The target is a DUF7167 domain-containing protein from unclassified Markadamsvirinae.

Target sequence: MKKMFVIVSNGFAYADRAVDLDITEKEFKALPTKEQEERVRDAAAEYMDIWVETDGPTVLVYVSLGLVGCDQCTETDYTPAQWEKLYPEEREEHIIEKAWDCVDYFEVAAINEAALKNEHRGIH

Starting minibinder: SIDREIRDEIARAAEAGDMSEEELIIAIEIVKELIRRHAEEGGELFGELLELFRELRRQLIEKRR

Predicted complex (target, then binder):
């Protein structure tokens, strides 16, 4: 009987994660589509560490999945000076948007965790 | 197999480096579906699909700056 997992990637080679949804494929597919999407996104979000660096010419958003040396980043549209003038809510909104631009994820069914996790393929 | 042929075609487009953002999004969704189909087997194609997925993701991130 297959179980559901989520593969999460921030674009680094050999730095993907497989997250167990603790649910069978049959049970997952019986859920409303909206709930399926929420569970998958929440699983991906569980492993995302997000922070900002403002010490360069543009503000950068970083995303880690907890693997050493595999921090993805992207540029915001702002210099540090412009960033400090934004309302806190605007900064948070940009951080979230840019973080999710670095990350993709999708559900996959497998017999068990060992069928997916393979150090040689970089799924942790 | 048809799935390997699809992977190979997308990989050639990725190597050429001329895919638009929209084409990359579509290609990524296709590769995700192929990964789902081959996850159970854990064979060579599954590994190649993961590598292609990562490369397409890198290109998409670059296009979005």
């Amino acid at each position: 009987m297959k179980k559901m997992f989520v593969i999460v990637s921030n674009g680094f080679a050999y730095a993907d994660r497989a997250v167990d949804l603790d649910i069978t494929e049959k049970e997952f597919k019986a859920l409303p589509t909206k709930e399926q999407e929420e569970r998958v996104r929440d699983a991906a979000a569980e492993y995302m560490d997000i922070w900002v660096e403002t010490d360069g010419p543009t503000v950068l958003v970083y995303v880690s999945l907890g693997l050493v040396g595999c921090d993805q980043c992207t540029e915001t549209d702002y210099t540090p000076a412009q960033w400090e003038k934004l309302y806190p809510e605007e900064r948070e909104e940009h951080i979230i948007e840019k973080a999710w631009d670095c990350v993709d994820y999708f559900e996959v069914a497998a017999i068990n965790e060992a069928a997916l996790k393979n150090e040689h393929r970089g799924i942790h | 197999s048809i799935d390997r042929e699809i992977r190979d075609e997308i990989a050639r487009a990725a190597e050429a480096g001329d895919m638009s953002e929209e084409e990359l999004i579509i290609a990524i969704e296709i590769v995700k579906e192929l990964i789902r189909r081959h996850a159970e087997e854990g064979g060579e194609l599954f590994g190649e699909l993961l590598e292609l997925f990562r490369e397409l993701r890198r290109q998409l991130i670059e296009k979005r700056r």

Every structure and every effect on binding described here is a computer prediction, not a measurement.

## Round 1: Glu40→Ala and Phe53→Tyr

Glu40→Ala with Phe53→Tyr leaves the design a much stronger predicted binder, and it becomes the incumbent, the design on which the next mutations are made.

In the binder's loop, Glu40 rests against target Ile111; Ala40 instead forms a backbone-to-backbone hydrogen bond with it and touches target Lys2. On helix 3, Tyr53 keeps the old ring's packing against target Ser9 and Phe106 and adds a hydrogen bond to target Asp104, while binder Arg57 loses its salt bridge to that aspartate. The new hydrogen bonds plausibly help, but this round cannot separate the two mutations.

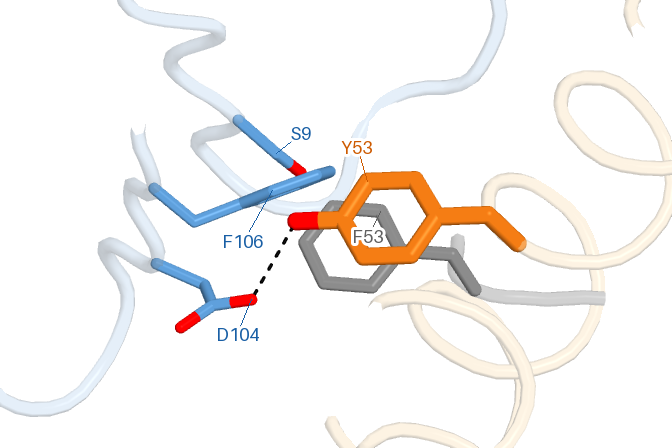
Phe53→Tyr, with the old side chain in gray, the new one in orange, and target Ser9, Asp104 and Phe106 in blue. Here and below, any dashes link polar atoms that lie close in one sampled model; the discussion ignores those that don't recur across predictions.

## Round 2: Arg57→Val

If Arg57→Val is engineered into the incumbent, the target is predicted to find it a tighter partner. The mutation is kept.

Arg57, on helix 3, hydrogen-bonds to target Ser9 and the Cys102 backbone and lies against target Asp104. Valine gives up those bonds and nestles against target Ser9, Gly11 and Asp104, while binder Tyr53 gains packing and a hydrogen bond to the Asp104 backbone. A compact side chain may let the helix settle more snugly.

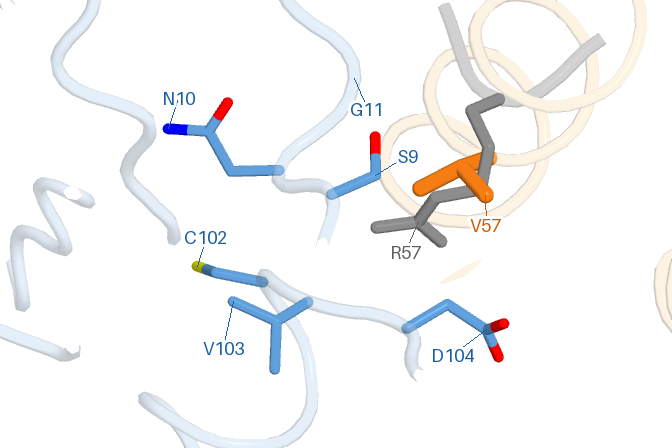
Arg57→Val near target Ser9, Gly11, Cys102 and Asp104.

## Round 3: Ile28→Leu and Arg36→Leu

For Ile28→Leu with Arg36→Leu, the predicted outcome is a large loss of affinity, and the incumbent stays.

No reliable bound arrangement emerges for this helix 2 variant. In the incumbent, Ile28 only grazes target Asp104, whereas Arg36 leans on target Phe106 and holds target Glu107 by a salt bridge and a backbone hydrogen bond. Leucine can make neither polar link, so position 36 is the likelier cause.

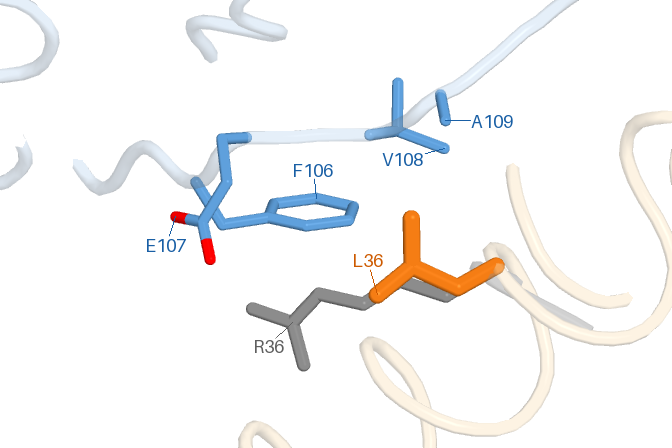
Arg36→Leu, overlaid on the earlier design's pose, beside target Phe106 and Glu107.

## Round 4: Ile61→Trp

If Ile61→Trp is made, the binder is expected to bind the target far worse, so isoleucine stays.

Ile61, late in helix 3, fits against target Asn10, Gln72 and Cys102. The tryptophan variant cannot be placed with confidence; its double ring may be too bulky for this site.

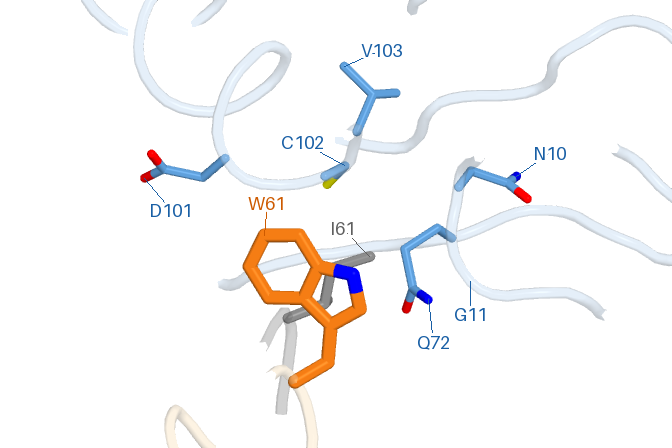
Ile61→Trp among target Asn10, Gln72 and Cys102.

## Round 5: Ile61→Phe

Ile61→Phe leaves the design about an equally good binder in the prediction, and is not adopted here.

Phenylalanine keeps isoleucine's partners and also reaches target Gly11 and Val103, so a single ring appears to fit. Binder Val57 and Arg58 lose touch with target Gly11, however, which may offset the added packing.

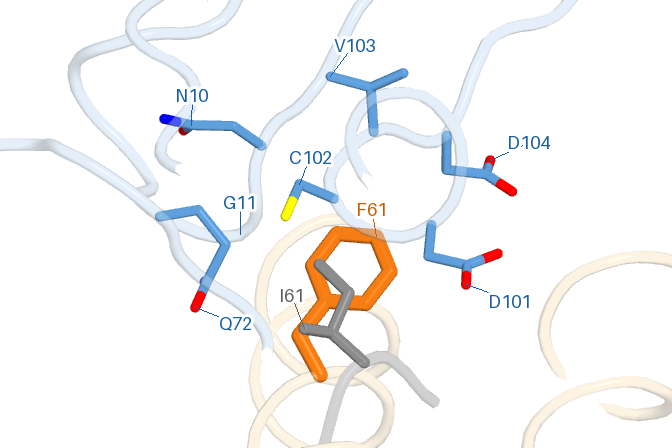
Ile61→Phe with target Asn10, Gly11, Gln72, Cys102 and Val103.

## Round 6: Glu44→Asp

With Glu44→Asp built in, the target is expected to find the binder an essentially unchanged partner, and the incumbent stands.

Neither side chain makes lasting contact with the target from this early position in helix 3, and the charge is conserved.

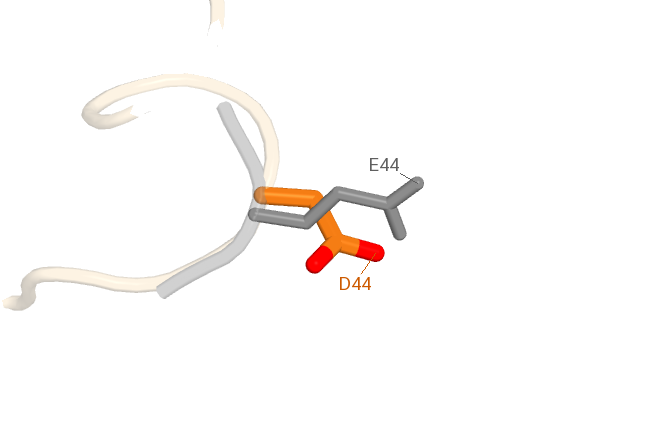
Glu44→Asp, with no target residue near enough to draw.

## Round 7: Arg4→Glu, Gly47→Leu, Arg54→Val and Ile61→Phe

For Arg4→Glu, Gly47→Leu, Arg54→Val and Ile61→Phe together, the predicted outcome is a gain of affinity. All four pass into the new incumbent.

Position 4, on helix 1, has no steady target contact before or after. On helix 3, Leu47 reaches target Arg121, which glycine does not. Arg54 touches target Ala13 and forms a salt bridge with target Asp16; Val54 trades these for packing against target Gly11 and Asp16. Phe61 adds target Asp101 and Val103 to isoleucine's partners. Elsewhere, binder Ala39 meets target Val108 and binder Leu50 meets target Ile7.

Broader nonpolar packing is a reasonable explanation. Since Ile61→Phe alone is neutral in round 5, the gain probably depends on the other mutations or on the combination.

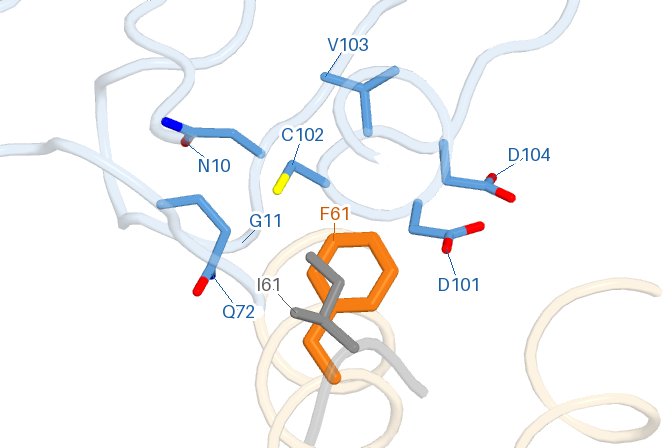
Ile61→Phe with target Asn10, Gln72, Asp101, Cys102 and Val103.

## Round 8: Arg36→Glu

If Arg36→Glu is made, the binder is predicted to bind far worse, and the mutation is dropped.

No dependable complex is found. Reversing the charge replaces arginine's attraction to target Glu107 with likely repulsion. This single mutation supports the suspicion from round 3 that Arg36 matters.

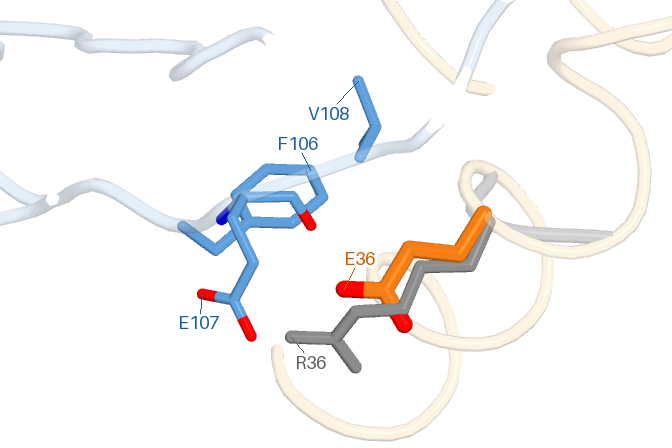
Arg36→Glu, overlaid on the earlier design's pose, facing target Phe106, Glu107 and Val108.

## Round 9: Tyr53→Ala

Tyr53→Ala leaves the design a much weaker predicted binder, and the incumbent holds.

Tyr53 lies against target Ser9, Asp104 and Phe106 and hydrogen-bonds to both the side chain and backbone of that aspartate. Alanine has neither ring nor hydroxyl, which probably explains why no convincing binding mode appears.

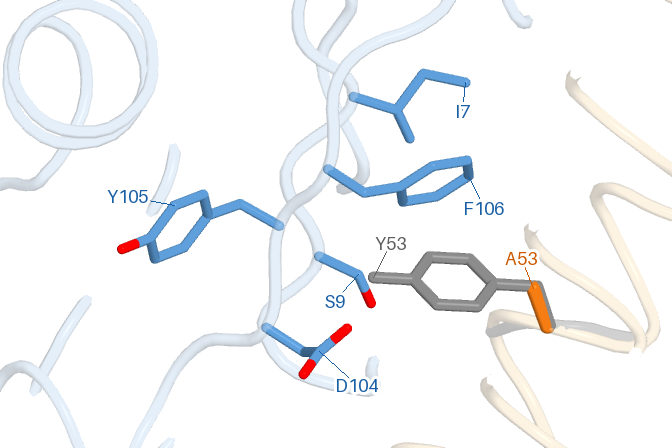
Tyr53→Ala, overlaid on the earlier design's pose, with target Ser9, Asp104 and Phe106.

## Round 10: Tyr53→Phe

If Tyr53→Phe is engineered in, the target is predicted to find the binder a far looser partner. Tyrosine stays.

This reversion removes only the hydroxyl. The ring still meets target Ser9, Asp104 and Phe106, but the hydrogen bonds to Asp104 vanish, as does the backbone bond between binder Ala40 and target Ile111. Packing alone seems insufficient, which suggests that the hydroxyl contributes to the gain in round 1.

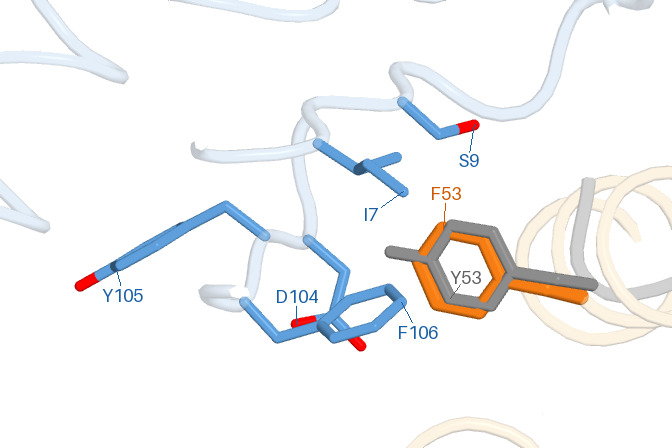
Tyr53→Phe with target Ser9, Asp104 and Phe106.

## Round 11: Glu15→Ala

For Glu15→Ala, the predicted outcome is no real change in affinity, and the incumbent is retained.

Neither residue engages the target steadily from helix 1, so this charge appears dispensable.

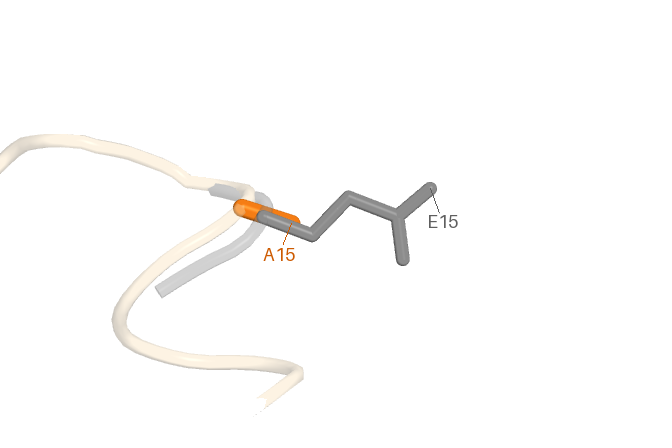
Glu15→Ala, with no target residue in drawing range.

## Round 12: Asp8→Glu

If Asp8→Glu is made, the binder is expected to bind about equally well. The mutation is not carried forward.

It lengthens an acidic side chain on helix 1 by one carbon, and neither version has a persistent partner on the target.

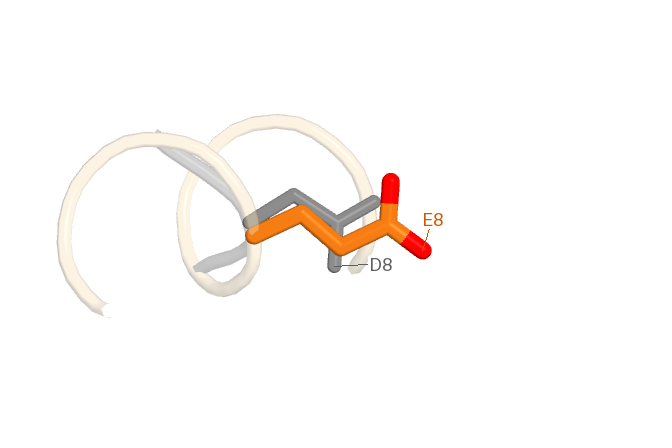
Asp8→Glu, with no target residue close enough to show.

## Round 13: Lys32→Gly, Leu50→Met, Arg58→Lys and Arg65→Lys

Lys32→Gly, Leu50→Met, Arg58→Lys and Arg65→Lys leave the design a much weaker predicted binder, and all are discarded.

The variant's placement is uncertain, so only the incumbent's contacts offer clues. Lys32, on helix 2, forms a salt bridge with target Asp104 and lies along target Phe106. On helix 3, Leu50 touches target Ile7 and Arg121, and Arg58 touches target Gly11. The binder's terminal Arg65 hydrogen-bonds to target Gln72. Lys32→Gly is the natural suspect, since it deletes a side chain and can destabilize a helix, but the three milder mutations cannot be cleared.

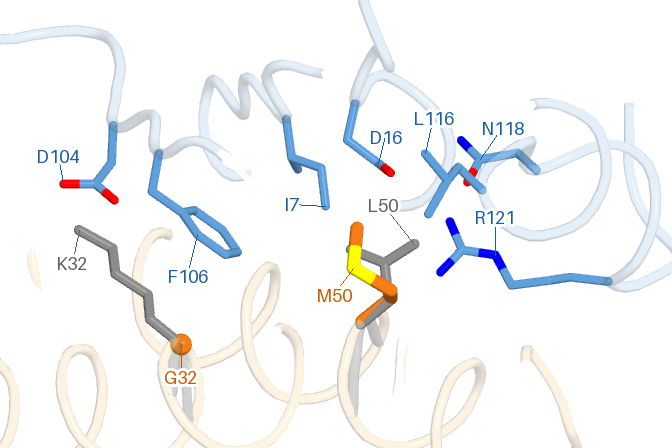
Leu50→Met and Lys32→Gly, overlaid on the earlier design's pose, with target Ile7, Asp104, Phe106 and Arg121.

## Round 14: Arg36→Asp, Phe46→Met, Leu47→Phe and Val54→Leu

With Arg36→Asp, Phe46→Met, Leu47→Phe and Val54→Leu built in, the target is expected to find the binder a far looser partner. The incumbent remains.

No trustworthy complex emerges. In the incumbent, Phe46 meets target Leu116, Leu47 meets target Arg121, and Val54 meets target Gly11 and Asp16, and reshaping any of them could hurt. Judging from round 8, though, an acid in place of binder Arg36, opposite target Glu107, could be enough.

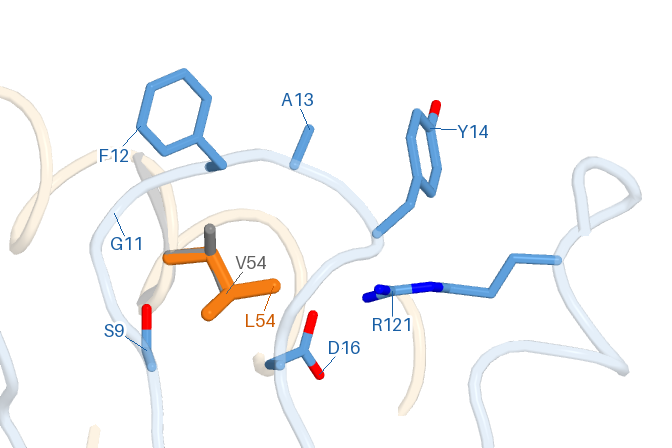
Val54→Leu, overlaid on the earlier design's pose, near target Gly11, Ala13 and Asp16.

## Round 15: Ile35→Val

For Ile35→Val, the predicted outcome is a large loss of affinity, so isoleucine is kept.

Ile35, on helix 2, presses against target Phe106. Valine, just one carbon smaller, has no steady contact. The binder shifts, and its Ala39, Val54 and Arg65 let go of target Val108, Gly11 and Gln72, respectively. Isoleucine's extra reach may help seat the whole binder.

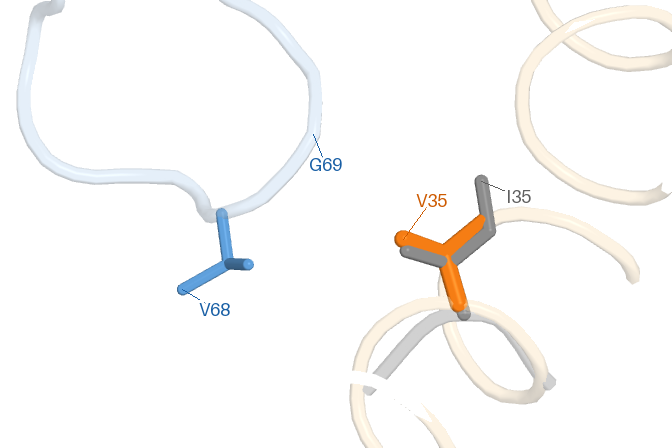
Ile35→Val, with the old binder overlaid on the new pose, near target Val68 and Gly69.

## Round 16: Tyr53→Asp and Val57→Ile

If Tyr53→Asp and Val57→Ile are made, the binder is predicted to bind far worse, and neither is kept.

The variant finds no well-defined position. Asp53 removes the tyrosine and would put negative charge beside target Asp104, making it the probable cause in light of rounds 9 and 10. Ile57 might also crowd target Gly11 and Asp104, where valine fits, but it is not tested alone.

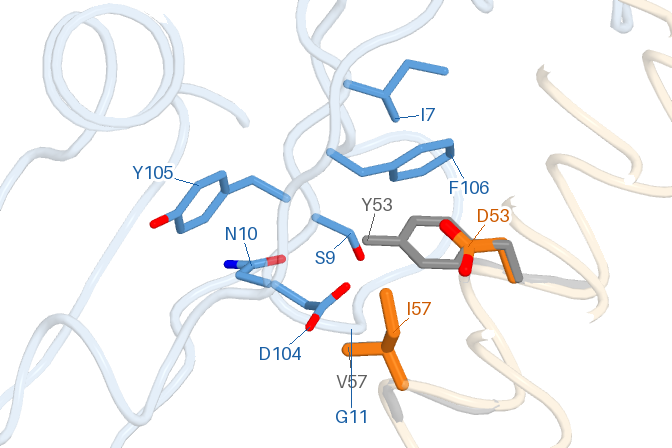
Tyr53→Asp and Val57→Ile, overlaid on the earlier design's pose, with target Ser9, Gly11, Asp104 and Phe106.

## What the predictions favor

The best design is the incumbent from round 7, predicted to bind far better than the start, with a confidently modelled interface. It carries Arg4→Glu, Glu40→Ala, Gly47→Leu, Phe53→Tyr, Arg54→Val, Arg57→Val and Ile61→Phe.

Final sequence: SIDEEIRDEIARAAEAGDMSEEELIIAIEIVKELIRRHAAEGGELFLELLELYVELVRQLFEKRR

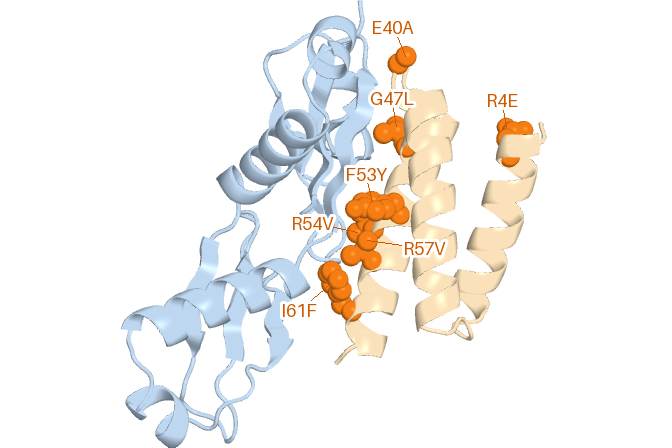
The final complex, with the target pale blue, the binder pale orange, and side chains that differ from the start as orange spheres.

The predictions favor a binder that grips the target strand bearing Asp104, Phe106 and Glu107. Single mutations make the clearest case for three binder residues: Tyr53, whose hydroxyl bonds to target Asp104; Ile35, long enough to reach target Phe106; and Arg36, whose positive charge pairs with target Glu107. Binder Lys32 probably helps through its own salt bridge.

Around this core, the predictions favor compact valine over arginine at binder position 57. Small Ala40 and nonpolar Leu47, Val54 and Phe61 also suit the interface, though their benefit is seen only in combinations. The mutations tried at binder positions 8, 15 and 44 make little difference.

The changes to avoid in the binder are an acid at 36, loss of the ring or hydroxyl at 53, a shorter side chain at 35, and the bulk of tryptophan at 61.